A Nanobody Against a Single-Stranded DNA-Binding Protein

The surface covered by this nanobody comprised a helix, bearing both charged and uncharged side chains, and the loops beside it. The target was a single-stranded DNA-binding protein from Oscillospiraceae. All structures and binding effects described here were predicted by computation, and none was measured.

Target sequence: MNSVNIMGRIATDLTLRPVRSSAGVVLNFRVAVDRYAGGGKVTDFIRCTAWGKTAERICTYLTKGNMIAISGSLTTGEYIDRNNIRRFTTDVFVKDFYFTGDKFRRSNEQNSPVYDDLSDFEEV

Starting nanobody: QVQLVESGGGLVRTGGSLRLSCAASGSDLARALWKWYRQAPGLQREWIATIYVRGQVIYASSVEGRFTGSRENEETVYLYLNNLEPEDTAVYYCEVEDLMLDESYWGQGTQVTVSS

Backbone model:
């Protein structure tokens, strides 16, 4: 069983990247998730990856600072960096995401979240 | 009900430029995705560009650097075609996609013809 559920605020700008020559896209972003440990608040910045329509929907309806709830799984990877050092990565693969009551706002408006009625947005 | 009209096509010489436009009317399009496609005779329709709500544009490699997409407002997008070659001859189509309803709307297309 490999199942992850997180809820937190989008901590990075959302920039889609193309996948080859197709209309397919990928979105790499981080989610700030608070927890309490050692007598204080600690924020984890969780790496998340979404593809295709899921990536497009996240980027279309949410922005940095919005709350997001994610259901997915952990994925691992590795790469050789510029110093020839093997680096290991762990990402949440986004299967589904959910709105948490924040509203979409244009970038030139107030930066506070506002609830929007997206109750008709359904996952599979 | 969404209605789409492409315009700006025509006949142009090799190396020339055109500006295509896609205008839509109807429902709330503030969050819509806009895509440009083209279809040459006897070939499958080819995706060219996607214009996202916050202004990012992603291009197919075949047109990157020569074509520029932009969003004028919530109801109008442009595609600037530069350094046109005869291989760019096609009917150019605009698609508007509502990601909330998972619905797509298409225009009738505008012909671009590039002569030698």
């Amino acid at each position: 069983m490999n199942s992850v559920n997180i809820m937190g605020r989008i901590a990075t700008d959302l920039t889609l990247r193309p996948v080859r020559s197709s209309a397919g896209v990928v979105l790499n972003f981080r989610v700030a998730v608070d927890r309490y440990a050692g007598g204080g608040k600690v924020t984890d910045f969780i790496r998340c990856t979404a593809w295709g329509k899921t990536a497009e929907r996240i980027c279309t309806y949410l922005t940095k600072g919005n709350m997001i709830a994610i259901s997915g799984s952990l994925t691992t990877g590795e790469y050789i960096d510029r110093n020839n050092i093997r680096r290991f990565t762990t990402d949440v693969f986004v299967k589904d995401f959910y709105f948490t009551g924040d509203k979409f706002r244009r970038s030139n408006e107030q930066n506070s979240p506002v609830y929007d009625d997206l109750s008709d947005f359904e996952e599979v | 009900q969404v209605q789409l009209v492409e315009s700006g096509g025509g006949l142009v010489r090799t190396g020339g430029s055109l500006r295509l436009s896609c205008a839509a009317s109807g429902s709330d399009l503030a969050r819509a995705l806009w895509k440009w496609y083209r279809q040459a005779p006897g070939l499958q329709r080819e995706w060219i560009a996607t214009i996202y709500v916050r202004g990012q544009v992603i291009y197919a490699s075949s047109v990157e650097g020569r074509f520029t997409g932009s969003r004028e407002n919530e109801e109008t997008v442009y595609l600037y075609l530069n350094n046109l070659e005869p291989e760019d001859t096609a009917v150019y189509y605009c698609e508007v996609e509502d990601l909330m309803l998972d619905e797509s709307y298409w225009g009738q297309g505008t012909q671009v013809t590039v002569s030698s």

Numbering runs sequentially along each chain rather than by an antibody scheme. Target residues are labelled as such; all others belong to the binder.

Round 1. L33I/Y52H/L99Y altered all three CDRs. L33 had touched target E56, Y52 had packed on target L16 and hydrogen-bonded to target E56, and L99 had lain along the helix. With these edits, binding was predicted to weaken greatly. No reliable pose emerged, and the blame could not be divided.

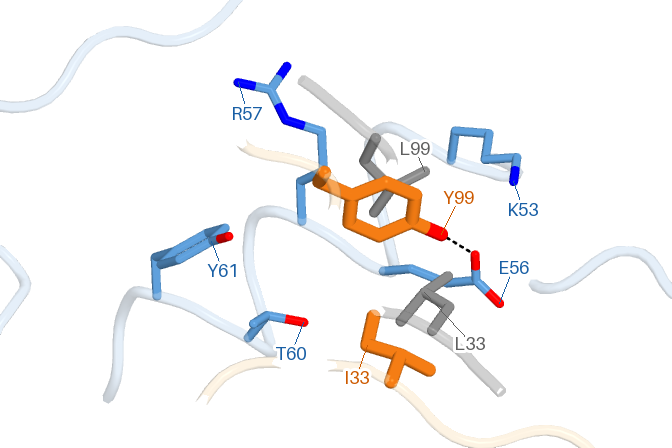
L99Y and L33I near target K53, E56, R57, T60 and Y61, with old side chains gray, new ones orange and target residues blue. These views use one predicted model apiece and draw its polar contacts as dashes; the description keeps to bonds found in a majority of the models.

Round 2. L99Y was tested alone. The CDR3 leucine had packed against target K53, E56, R57, T60 and Y61. Predicted binding was far weaker than for the running best, still the starting design. Again the binder could not be placed with confidence, perhaps because a rigid ring fitted poorly among these helix side chains.

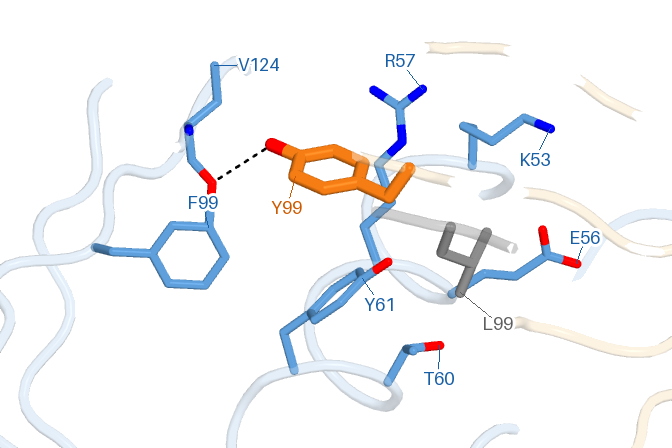
L99Y beside target K53, E56, R57, T60 and Y61.

Round 3. R54W/L99G replaced that leucine and a CDR2 arginine hydrogen-bonded to the backbone of target L62. Modelled binding trailed that of the running best. In a shifted pose, W54 packed on target L16, C59, T60 and R105, while G99 only grazed target R57. Lost helix packing may have outweighed anything the tryptophan offered.

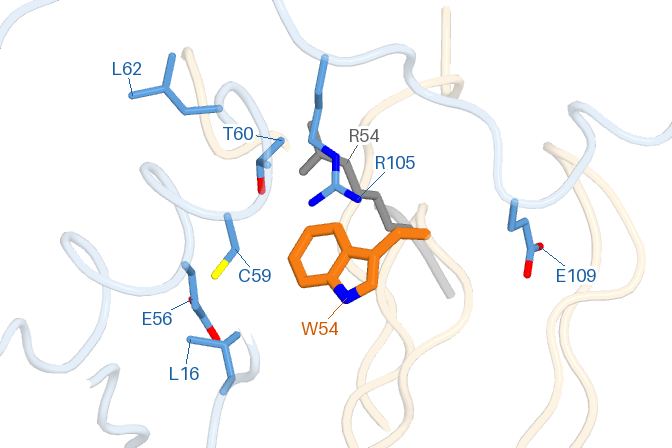
R54W with target L16, C59, T60, L62 and R105.

Round 4. K35R/I58L changed a lysine lying near the like-charged target K53 and an isoleucine resting on target L16 and P18. The modelled variant appeared a stronger binder and became the running best. R35 formed a salt bridge with target E56, while L58 kept the same partners. Trading repulsion for attraction was a plausible cause, though the edits were not separated.

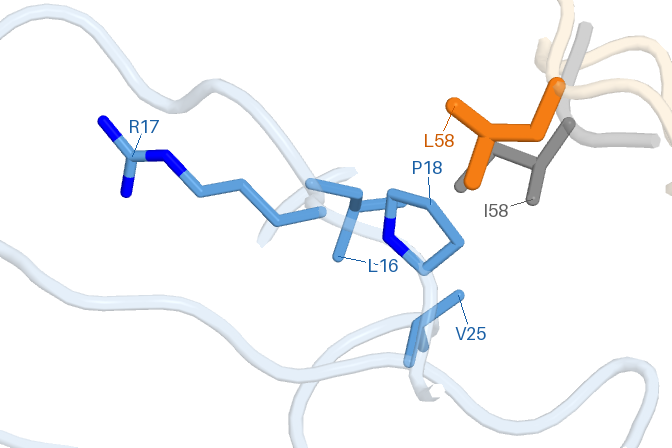
I58L against target L16, R17, P18 and V25.

Round 5. R54Y removed an arginine that had hydrogen-bonded to the backbone of target C59 and L62. The result was a predicted tighter binder, and the edit was carried forward. Y54 packed on target C59, T60 and R105, and the pose shifted, bringing R31 against target F104 and R105. An aromatic face apparently suited this spot between helix and loop better than a flexible cation.

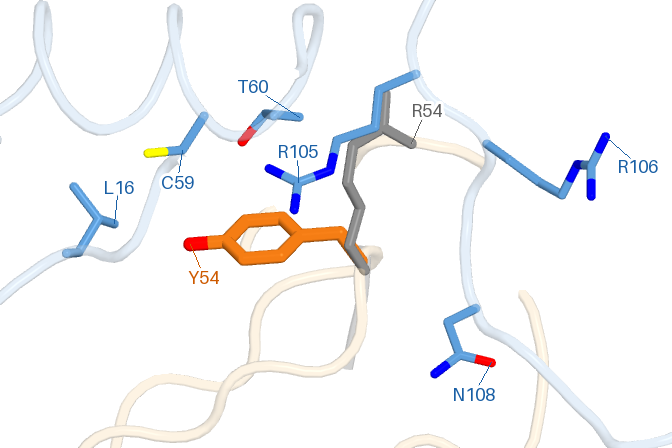
R54Y with target C59, T60 and R105, the old binder laid onto the new pose.

Round 6. R31F replaced a CDR1 arginine that had hydrogen-bonded to the backbone of target T60 and R105 and packed on target Y61 and F104. Computed affinity went down. F31 packed on target T60, Y61 and F104 but lost both hydrogen bonds, and V53 lost its hold on target S107 and N108. Packing alone seemed a poor substitute for polar anchoring.

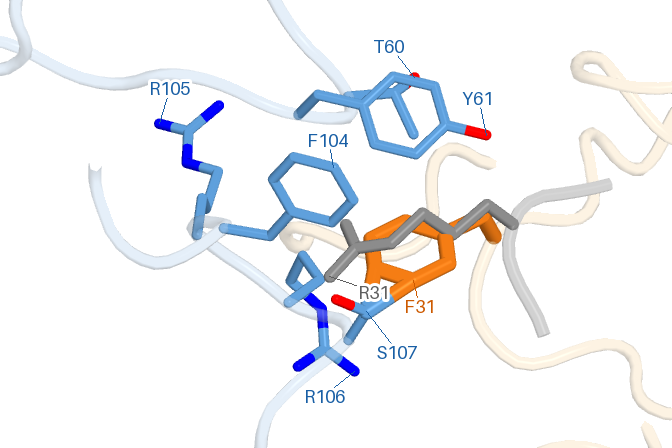
R31F among target T60, Y61, F104 and R105.

Round 7. R31K/Y52F changed the same arginine and removed the hydroxyl from Y52, the hydrogen-bond partner of target E56. Binding was expected to weaken sharply. No dependable pose was found. Both edits reduced hydrogen-bonding capacity, and either could have been responsible.

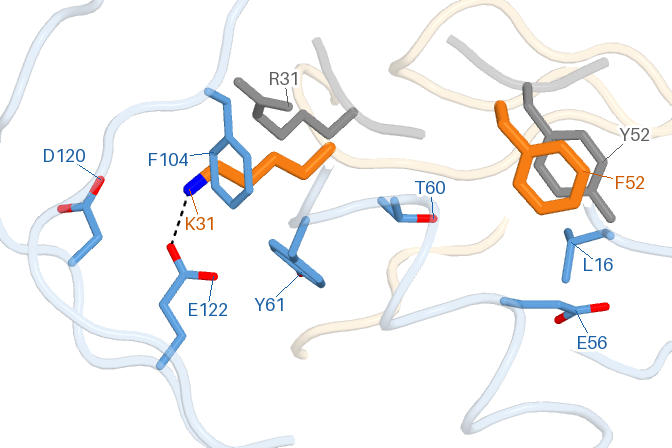
R31K and Y52F with target L16, E56, T60, Y61 and F104.

Round 8. E97D shortened a CDR3 acid that paired with target K53 but lay near the like-charged target E56. Predicted binding was about the same as for the running best, and the edit was not kept. D97 preserved the salt bridge, suggesting that charge mattered more here than reach.

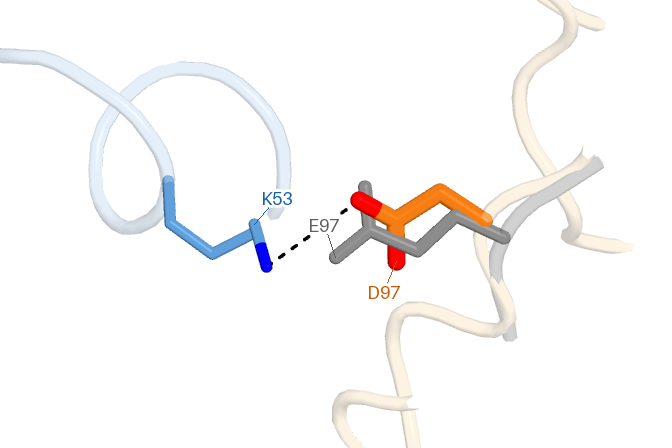
E97D beside target K53.

Round 9. R35A truncated the arginine paired with target E56. Modelled binding fell far behind that of the running best, and no convincing pose remained. This single edit pointed to R35 as an anchor, probably through its salt bridge.

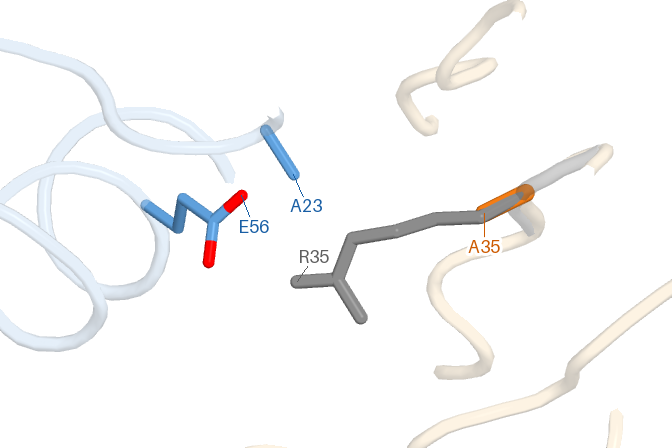
R35A near target A23 and E56, the variant laid onto the earlier design's pose.

Round 10. R31K/R35K/Y54K put lysine in place of the backbone-binding arginine, the partner of target E56 and the ring on target C59, T60 and R105. The modelled variant appeared a weaker binder. In a shifted pose, K31 packed without hydrogen bonds, K35 scarcely reached target E56, and K54 bonded to the backbone of target C59 and L62. Positive charge alone apparently could not reproduce the three original contacts.

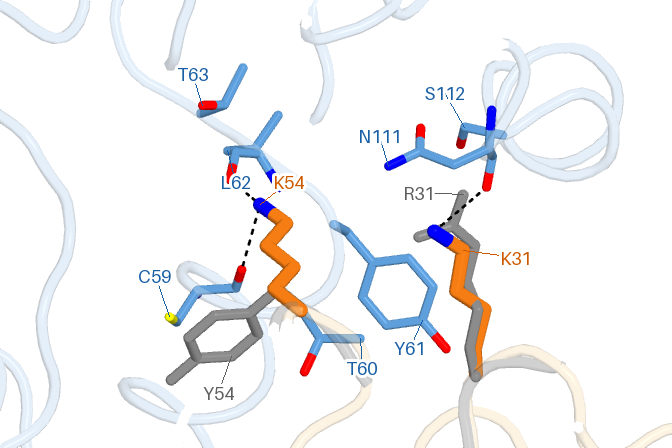
Y54K and R31K with target C59, T60, Y61 and L62, the old binder laid onto the new pose.

Round 11. G55D added an acid where a CDR2 glycine had brushed target N108. The result was a predicted looser binder. D55 made no stable contact, which explained little; the loop may have needed glycine's backbone freedom.

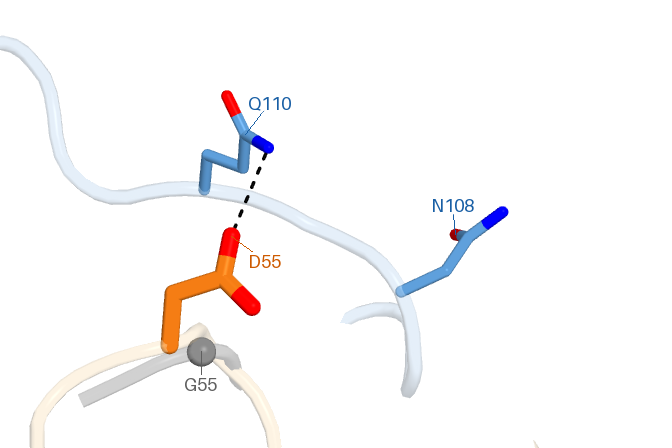
G55D near target N108 and Q110.

Round 12. L99Y/D102N changed the leucine on target K53, R57 and T60 and an aspartate paired with target K53. Computed affinity dropped steeply. Y99 held only target R57, and N102 made a hydrogen bond in place of the salt bridge. Since L99Y had been costly alone, the effect of D102N remained uncertain.

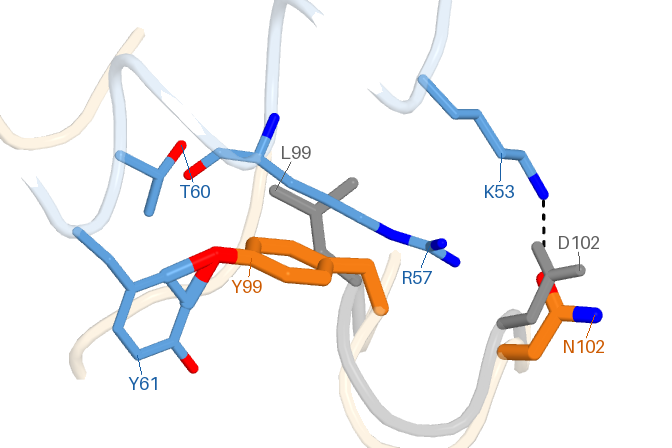
L99Y and D102N with target K53, R57, T60 and Y61, the old binder laid onto the new pose.

Round 13. Y52D replaced the tyrosine contacting target L16 and E56. Binding was predicted to weaken severely, and no trustworthy pose emerged. Aspartate presumably gave up the ring's packing while setting a negative charge beside the target's glutamate.

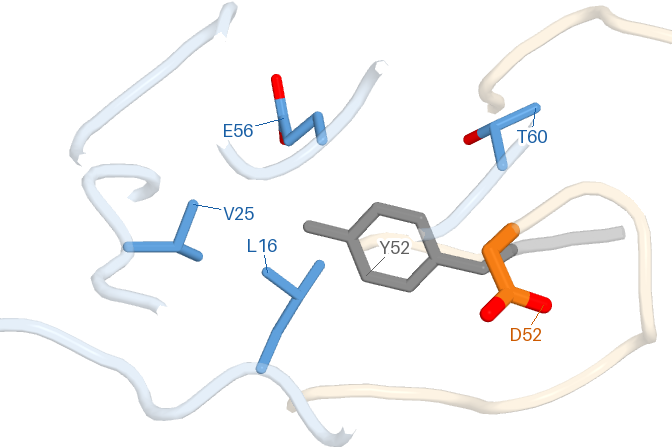
Y52D near target L16, V25, E56 and T60, the variant laid onto the earlier design's pose.

Round 14. D28N/L33V/E97D changed an aspartate with no steady target contact, a leucine grazing target E56 and the acid paired with target K53. Predicted binding was stronger than for the running best, and all three edits were carried forward. Their own contacts were essentially unchanged and did not explain the gain. Elsewhere, framework S61 gained a hydrogen bond to target S21, and L99 regained packing on target E56.

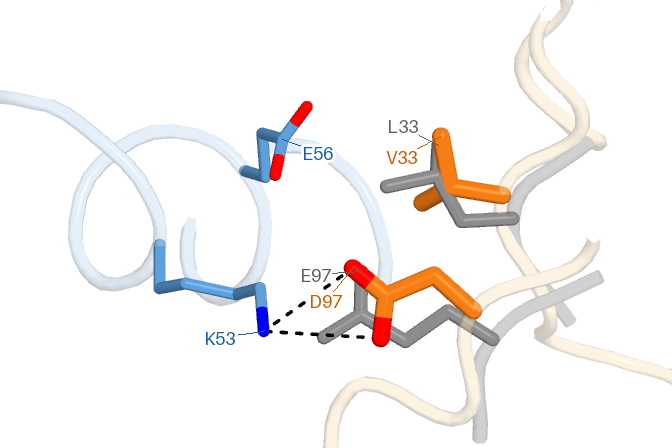
E97D and L33V with target K53 and E56.

Round 15. R35K/Y54R/L58I restored three starting residues, replacing the partner of target E56, the ring on target C59, T60 and R105, and the leucine on target L16 and P18. Modelled binding trailed the running best by a wide margin. K35 and I58 kept their partners, while R54 hydrogen-bonded to target C59, L62 and T63. The loss of Y54's packing, and of bonds elsewhere to target N108 and S21, may have contributed.

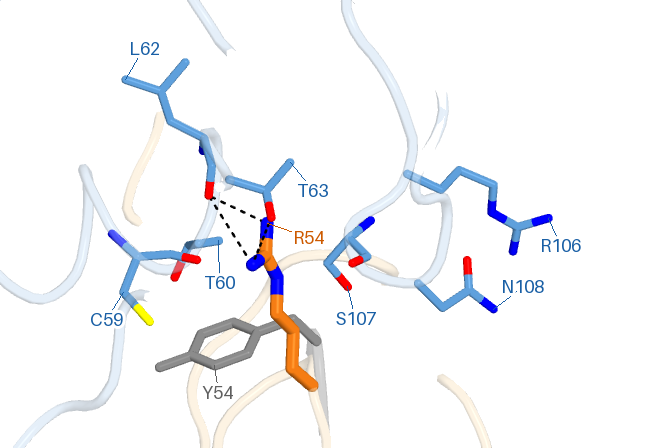
Y54R with target C59, L62, T63 and S107.

Round 16. V53A trimmed a CDR2 valine whose backbone hydrogen-bonded to that of target N108. The modelled variant seemed no different as a binder and was not kept. A53 retained the bond, which required no particular side chain.

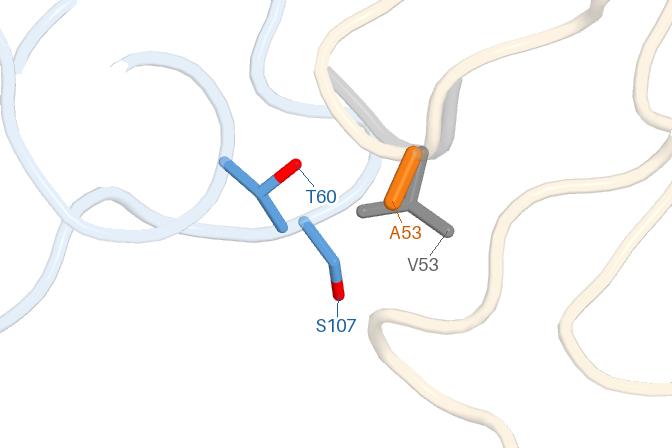
V53A near target T60 and S107.

Round 17. V53S made the same position, the partner of target N108, polar. The result was predicted to bind about as tightly as the running best, which stayed in place. The backbone bond again survived, suggesting that the side chain contributed little.

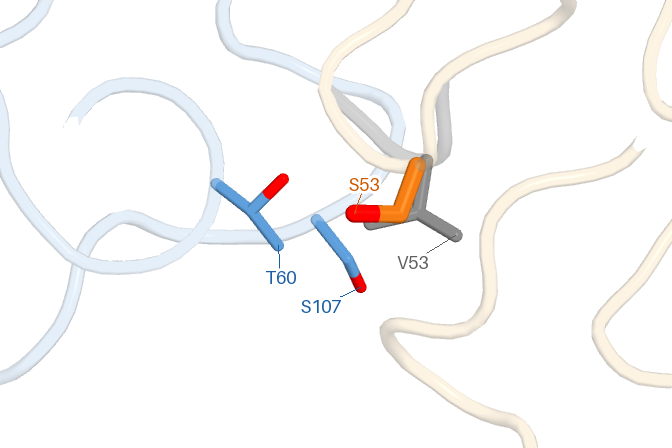
V53S near target T60 and S107.

The best design overall came from round 14 and carried D28N/L33V/K35R/R54Y/I58L/E97D. It had a confidently modelled interface and was predicted to bind far better than the starting design.

Final nanobody: QVQLVESGGGLVRTGGSLRLSCAASGSNLARAVWRWYRQAPGLQREWIATIYVYGQVLYASSVEGRFTGSRENEETVYLYLNNLEPEDTAVYYCEVDDLMLDESYWGQGTQVTVSS

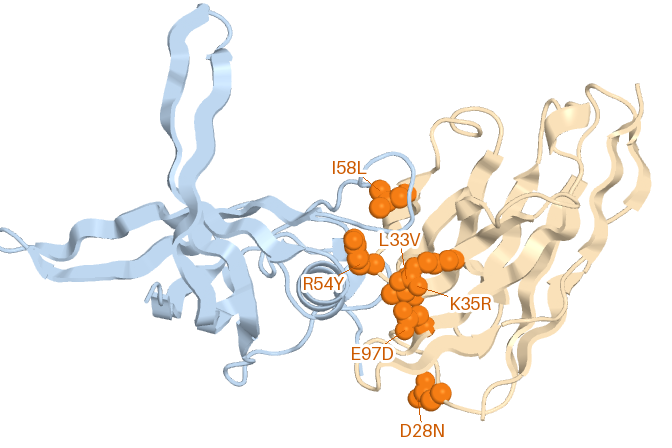
The final complex, with the target pale blue, the binder pale orange and side chains that differ from the start as orange spheres.

The predictions favored a binder that met the helix's charges with their opposites: arginine at 35 for target E56, and acids at 97 and 102 for target K53, with either acid serving at 97. They favored leucine at 99 along the helix, tyrosine at 54 on target C59, T60 and R105, and arginine at 31 to bond to the target backbone. Tyrosine at 52, which both packed on target L16 and bonded to target E56, was never replaced without a large predicted loss. An aliphatic residue at 58 covered target L16 and P18, while position 53 accepted valine, alanine or serine. The edits the predictions disfavored most clearly were tyrosine at 99, alanine at 35, aspartate at 52 or 55, and phenylalanine at 31.